# Reshaping a minibinder against a bacterial RNA methyltransferase

A tryptophan, with its broad aromatic ring, sits in a loop of the target, a bacterial ribosomal RNA methyltransferase FtsJ domain-containing protein. A helical minibinder of 93 residues was varied against this protein, and each variant was compared with the best design so far, the current lead. All structures and binding changes described here were computed, not observed in an experiment.

Target sequence: MEYVSRAGIKMAHALDAFQIDVTGFECADFGCNAGGFTDCLLKRGATKVIAVDTGYGMLDWKLRNDPRVDVRERTNVLYSPVPPEGVDIVVLDMAWTRQRHSIPVAVRWLRPTGCIVALIKPHYESQGDERKALVKGCLPAHIAVDVVHRVLAEMPEFGVQVIADCPSPLEGGGGNSEHLALLRLTNKPAVE

Starting binder: GSEHLEKFKEMVKEFAEVFENAKNEEDYKKLKEMAEDIRDYLASSPNKYDKEFAEIMEDYIENADDEDSRKLLDDLVEQVELFLEFMEKQAQQ

Modelled complex:
């Protein structure tokens, strides 16, 4: 396997599709799990990755021992200290934590010129009548598309604009479609 | 105050103990009810962080309607324990 997990394939696709060069970047990986996103970023030339997960022992041993990786397991990103100088990119692969909660945190971590790559999982973003369409945790494709459109439309409420989006190259658990989005701050932050 | 932290600590301890011993559907139904009680307790608090965490708990509880509900409740117990640690750190300041 090219990456420590298949999540790396999703990140590689995002970097290619959105034409993001992470050479020299300092990055944050929210919901790092085994570290597929982190692994991809490092292979693409990132110099540092802060890998955050609420779990423990999940991160692949090679990444755990890589001096470029700042491992923050048993850490809820929602209450984690913001790095003082920020990061160039935040990548999100958080399962059940909805974008409305994780994106505002990512915004606080970003440098003014930074960006976010978010993996949108429509089945975890579903609400109200959308959830009635779930069959064994899987959304029908047309409902999943509607959920993705709603989530993308909500992004400006969190201080970001959608620059680009595309389907993920791989399905998530249960065969659910997933979607990738490139986000940037809607306005340049005032100099503090 | 300290009464709030001790009450929450007791709720978290009981939640974690039921989780550790959970073996059947009735136990997981009880866990979901306990999660709802914790969410309601935190939502009623004037503290900003308590209210924010209650909103996050609602996302867990809402998503516990599908096949992954047990896995979501497992993860929720960990999140609640981490939030308790956060509250304890805030109290030291």

## Asn63Glu and Leu72Tyr

The first variant combined Asn63Glu in the binder's third helix with Leu72Tyr in its fourth. The starting design could not be placed reliably on the target, so neither original residue had known partners. Introducing the pair gave looser predicted binding. The variant's placement was just as uncertain, leaving no contacts to explain the result, and the starting design remained the current lead.

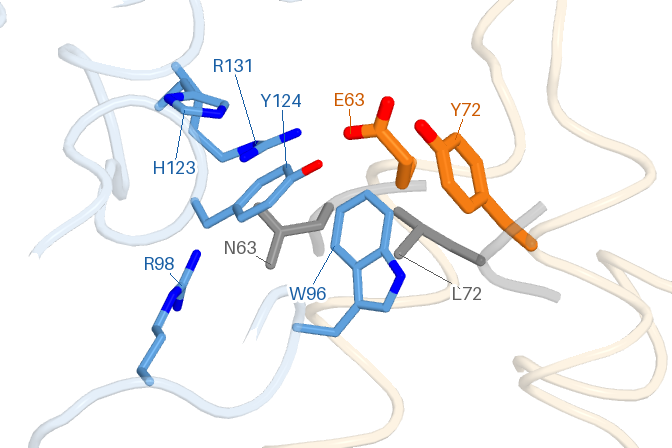
Asn63Glu and Leu72Tyr near the target's Trp96, Arg98 and Arg131, with old side chains in gray, new ones in orange and target residues in blue. Here and below, any dashes link polar atoms that lie close in one sampled model; only those that persist from model to model count as bonds in the text.

## Asn63Gln

Asn63Gln lengthened the same unplaced binder side chain by one carbon while keeping its amide. This variant was predicted to be a far better binder and became the current lead.

A credible complex now emerged. Gln63 hydrogen-bonded to the backbone of the target's Trp96 and lay against Trp96, Arg98 and Arg131, while its own backbone hydrogen-bonded to Arg131. The extra length probably brought the amide within reach of the target's main chain.

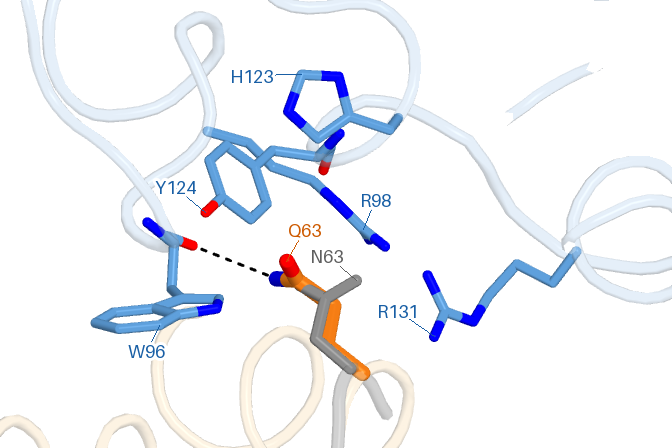
Asn63Gln with the target's Trp96, Arg98, Tyr124 and Arg131.

## Leu72Glu

The binder's Leu72 rested against the target's Trp96. The Leu72Glu variant was computed to be a much weaker binder and was discarded. Glu72 still touched the ring, but the binder's Lys71 no longer did, and hydrogen bonds to the target's Thr54 and Thr97 disappeared, although one formed to Trp96. A carboxylate is costly to strip of water, which likely made it a poor neighbor for an aromatic surface.

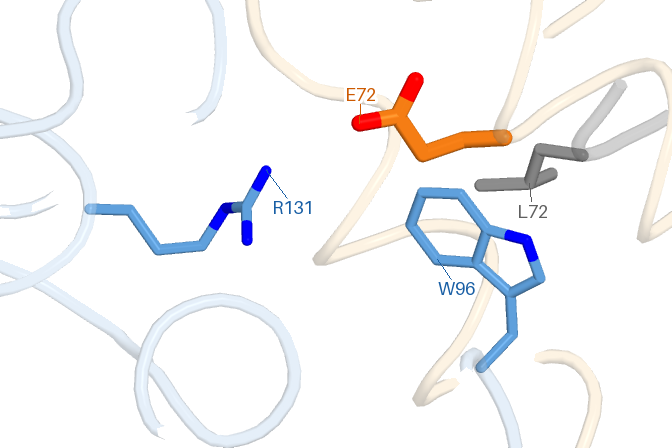
Leu72Glu with the target's Trp96 and Arg131.

## Phe83Leu

Phe83, in the binder's fourth helix, leaned on the target's Tyr79. Once Phe83Leu was made, the binder was expected to grip more tightly, and the substitution was carried forward.

Leu83 kept the Tyr79 contact, and the binder's Glu67 reached the target's Lys136. However, the binder's Phe53 left Tyr79, and hydrogen bonds to the target's Thr54 and Thr97 were lost. The smaller side chain may have fitted more comfortably, but the contacts did not clearly explain the gain.

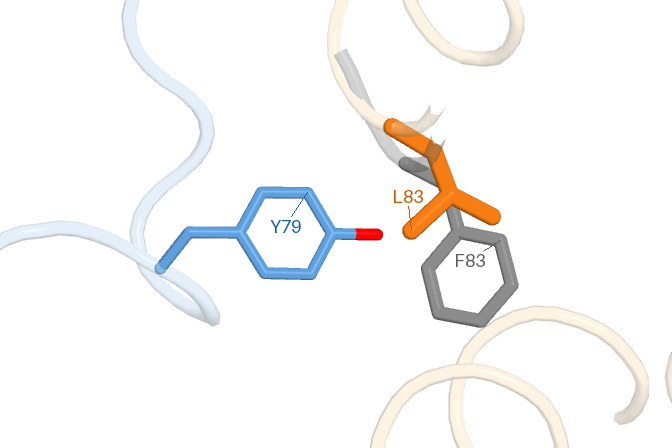
Phe83Leu beside the target's Tyr79.

## Asp66Thr

Asp66, in the loop between the binder's third and fourth helices, formed a salt bridge with the target's Arg131. Per the model, Asp66Thr probably left recognition intact, and the current lead stood. Thr66 had no lasting partner, suggesting that the bridge contributed little, as is common when water competes for both charges.

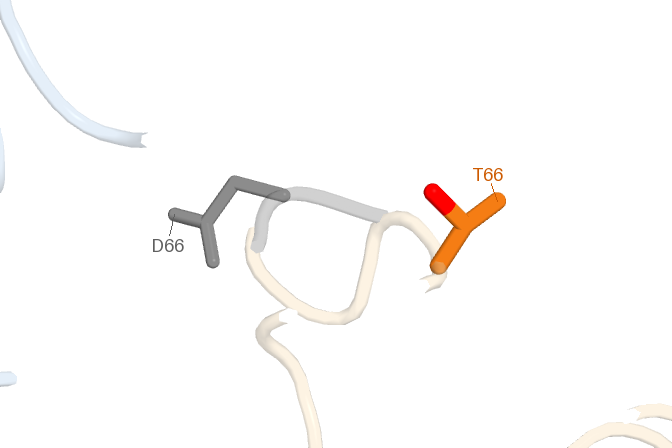
Asp66Thr, with the old binder laid onto the new pose and no target residue near enough to draw.

## Tyr60Leu

Tyr60, in the binder's third helix, lay against the target's Trp96. Predicted affinity for Tyr60Leu showed little departure from the current lead, so it was not adopted. Leu60 also touched Trp96, implying that an aromatic ring was not essential here. Other contacts were traded: the binder's Glu52 gained a salt bridge to the target's Arg108, for example, while the binder's Gln63 stopped packing against Trp96.

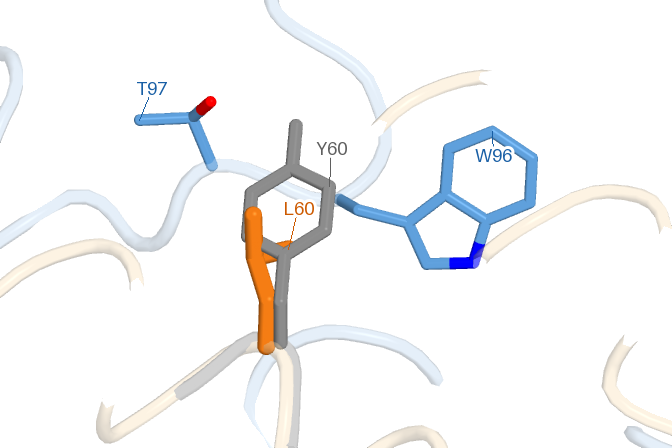
Tyr60Leu with the target's Trp96 and Thr97.

## Glu55Arg and Phe86Leu

The binder's Glu55 only grazed the target's His101, while its Phe86 sat against the target's Tyr79. Introducing Glu55Arg and Phe86Leu together loosened predicted binding, and both were dropped. Arg55 and Leu86 kept the same partners. Reversing a charge near an arginine-rich surface or losing an aromatic ring could have been responsible, but the pair could not be separated.

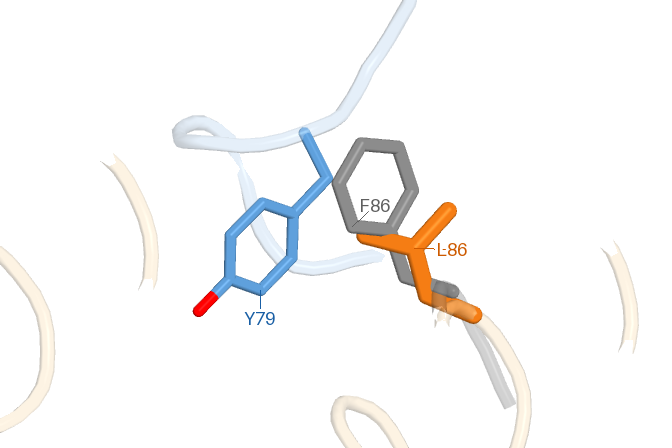
Phe86Leu beside the target's Tyr79.

## Glu62Arg

Glu62, in the binder's third helix, formed a salt bridge with the target's Arg98, hydrogen-bonded to the Gly128 backbone and touched Gln127 and Arg131. The Glu62Arg variant was modelled as a far worse binder and was rejected. Arg62 merely brushed the target's Arg131. The reversal removed a network of interactions and probably added repulsion from the neighboring arginines.

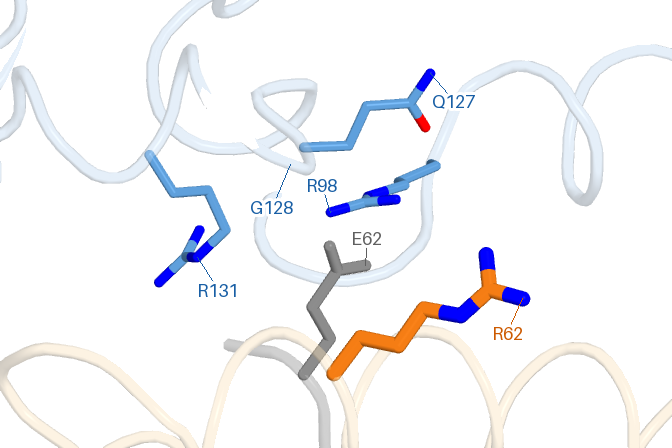
Glu62Arg with the target's Arg98, Gln127, Gly128 and Arg131.

## Asp66Gly and Glu78Ser

Asp66Gly replaced the binder loop residue paired with the target's Arg131, and Glu78Ser replaced a fourth-helix residue that skimmed the target's Thr54 and Gly55. The variant was predicted to be about as effective as the current lead, which stayed in place. Neither new residue held a stable contact. As with Asp66Thr, the salt bridge appeared dispensable.

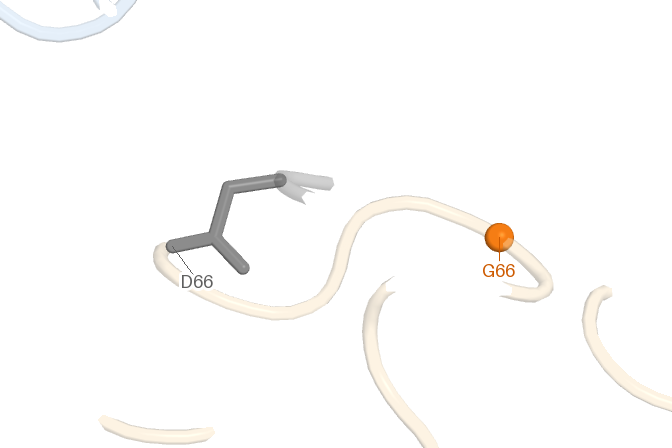
Asp66Gly, with the old binder laid onto the new pose and no target residue within drawing range.

## Leu72Gln

Leu72Gln put a neutral amide where the binder's leucine met the target's Trp96. With this substitution, the binder was expected to grip more loosely, and leucine was retained. Gln72 still touched the ring, and a few contacts shifted elsewhere. Together with Leu72Glu, this suggested that polarity was unwelcome here and negative charge especially so.

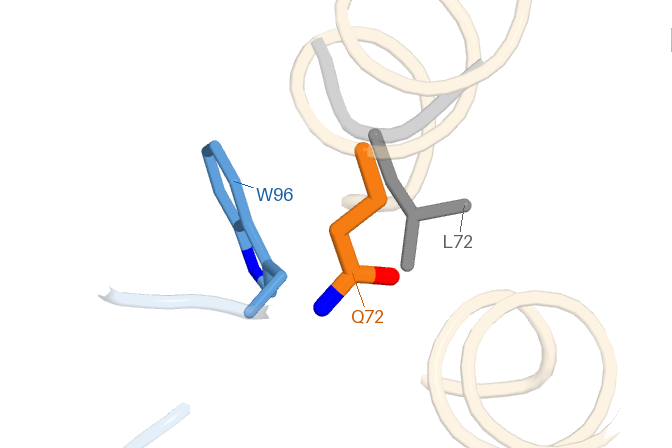
Leu72Gln beside the target's Trp96.

## Glu67Asp

The binder's loop residue Glu67 touched the target's Lys136. Per the model, shortening it through Glu67Asp probably left recognition unchanged, and it was not kept. Asp67 preserved that contact and added hydrogen bonds to the backbone of the target's Lys136 and Gly137. Such bonds may do little more than replace those made with water.

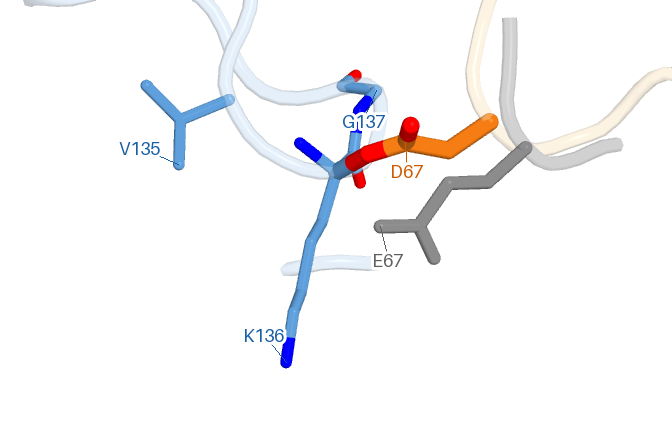
Glu67Asp with the target's Val135, Lys136 and Gly137.

## Gln63Leu and Phe86His

Gln63Leu replaced the binder residue that engaged the target's Trp96, Arg98 and Arg131, while Phe86His altered a ring lying against the target's Tyr79. Predicted affinity declined, and the current lead was unchanged.

Leu63 touched the target's Trp96 and Tyr124, but its side chain could not hydrogen-bond, and the binder's Glu62 lost hold of the target's Gln127 and Gly128. His86 stayed on Tyr79, and new polar contacts appeared nearby. Losing the amide was a plausible cause, although the more polar histidine may have contributed.

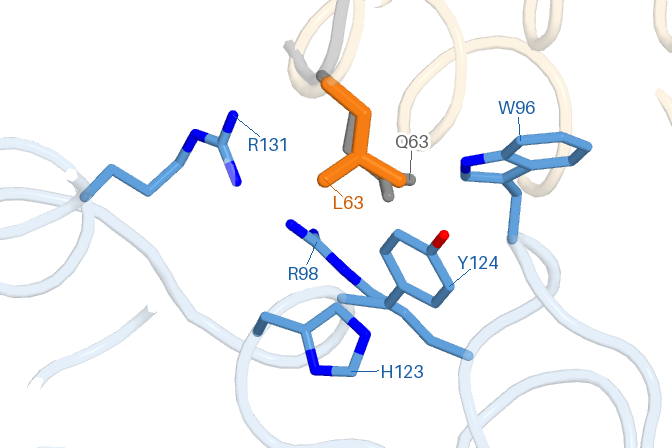
Gln63Leu with the target's Trp96, Arg98, Tyr124 and Arg131.

## Asp75Phe and Leu82Ile

In the binder's fourth helix, Asp75 touched the target's Trp96, and Leu82 touched the target's Thr54 and Arg74. Introducing Asp75Phe and Leu82Ile tightened predicted binding, and this variant became the current lead.

Phe75 lay against Trp96, while Ile82 kept the leucine's partners and added the target's Tyr79. The binder's Tyr60 regained a hydrogen bond to the target's Thr97, and its Gln79 switched from the target's Asn76 to Thr54. Exchanging a charge for a ring beside tryptophan made chemical sense, as did the wider packing of isoleucine, but neither substitution was tested alone.

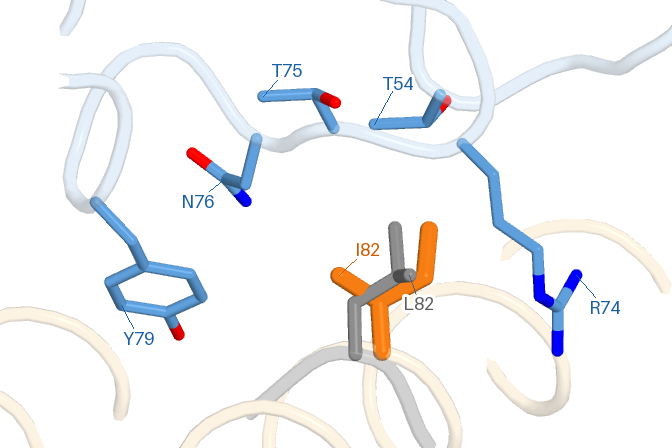
Leu82Ile with the target's Thr54, Arg74, Asn76 and Tyr79.

## Ile56Trp

Ile56, in the binder's third helix, rested on the target's His101. The Ile56Trp variant was predicted to be a far worse binder and was set aside. Trp56 reached the target's Leu78, Thr97 and His101, even hydrogen-bonding to Thr97. Yet the binder's Tyr60, Gln63 and Lys71 lost packing against the target's Thr97, Arg98 and Trp96, respectively. The bulky ring probably made its contacts by unseating its neighbors.

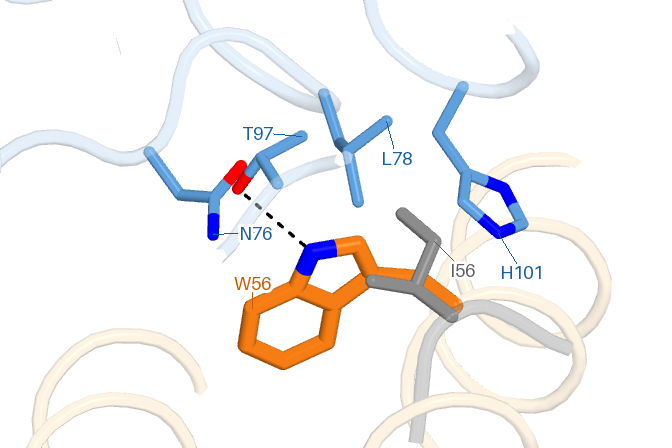
Ile56Trp with the target's Leu78, Thr97 and His101.

## Lys13Asp

Lys13, in the binder's first helix, had no consistent partner on the target. Lys13Asp was computed to bind about equally well and was not carried forward. Asp13 also stayed clear of the target, which likely explained why this charge reversal mattered so little.

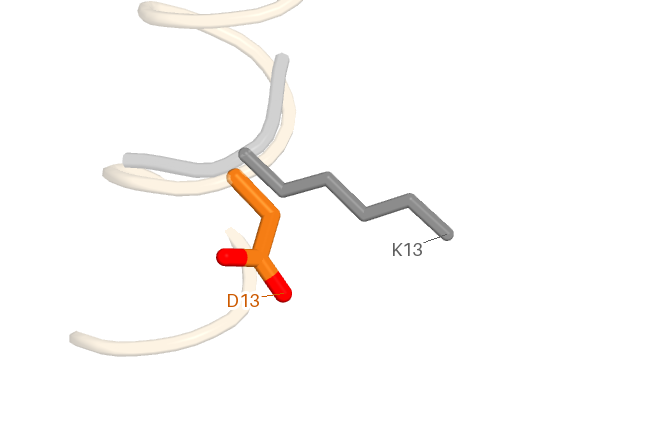
Lys13Asp, with no target residue close enough to draw.

## Glu81Tyr

Glu81, in the binder's fourth helix, formed a salt bridge with the target's Arg74. With Glu81Tyr, the binder was expected to grip about as tightly as the current lead, which was retained. Tyr81 found no steady partner, while the binder's Asp65 gained a bridge to the target's Arg131. Either the lost pairing was minor or the new one offset it.

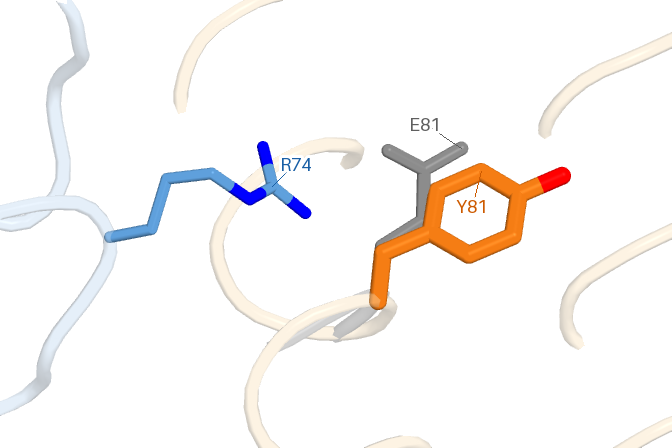
Glu81Tyr beside the target's Arg74.

## The final design

The best design overall carried Asn63Gln, Phe83Leu, Asp75Phe and Leu82Ile. It was predicted to bind far better than the starting design, with a confidently modelled interface.

Final binder: GSEHLEKFKEMVKEFAEVFENAKNEEDYKKLKEMAEDIRDYLASSPNKYDKEFAEIMEDYIEQADDEDSRKLLDFLVEQVEILLEFMEKQAQQ

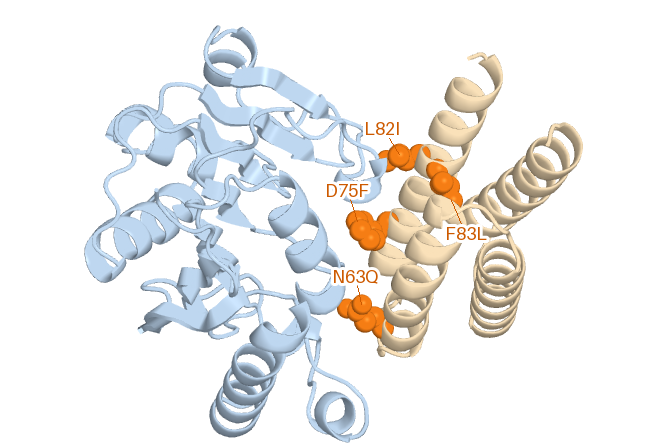
The whole final complex, with the target in pale blue, the binder in pale orange and side chains that differ from the start as orange spheres.

## What the target wants from a binder

The predictions favored nonpolar packing around the target's Trp96, supplied by the binder's Leu72, Phe75 and tyrosine or leucine at position 60. Beside it, they favored glutamine at binder position 63 to reach the target's backbone, and glutamate at 62 to engage the target's Arg98 and Gly128. A second hydrophobic cluster, the binder's Tyr49, Ile82, Leu83 and Phe86, met the target's Tyr79, with leucine preferred over phenylalanine at 83.

The binder's Glu52, Asp59 and Glu85 also paired with target arginines, but their importance went untested. Salt bridges from binder positions 66 and 81 appeared optional, and extra hydrogen bonds from 67 brought no predicted gain. The predictions argued against a polar or charged side chain at binder position 72, a positive charge at 62, and a bulky ring in place of the compact Ile56.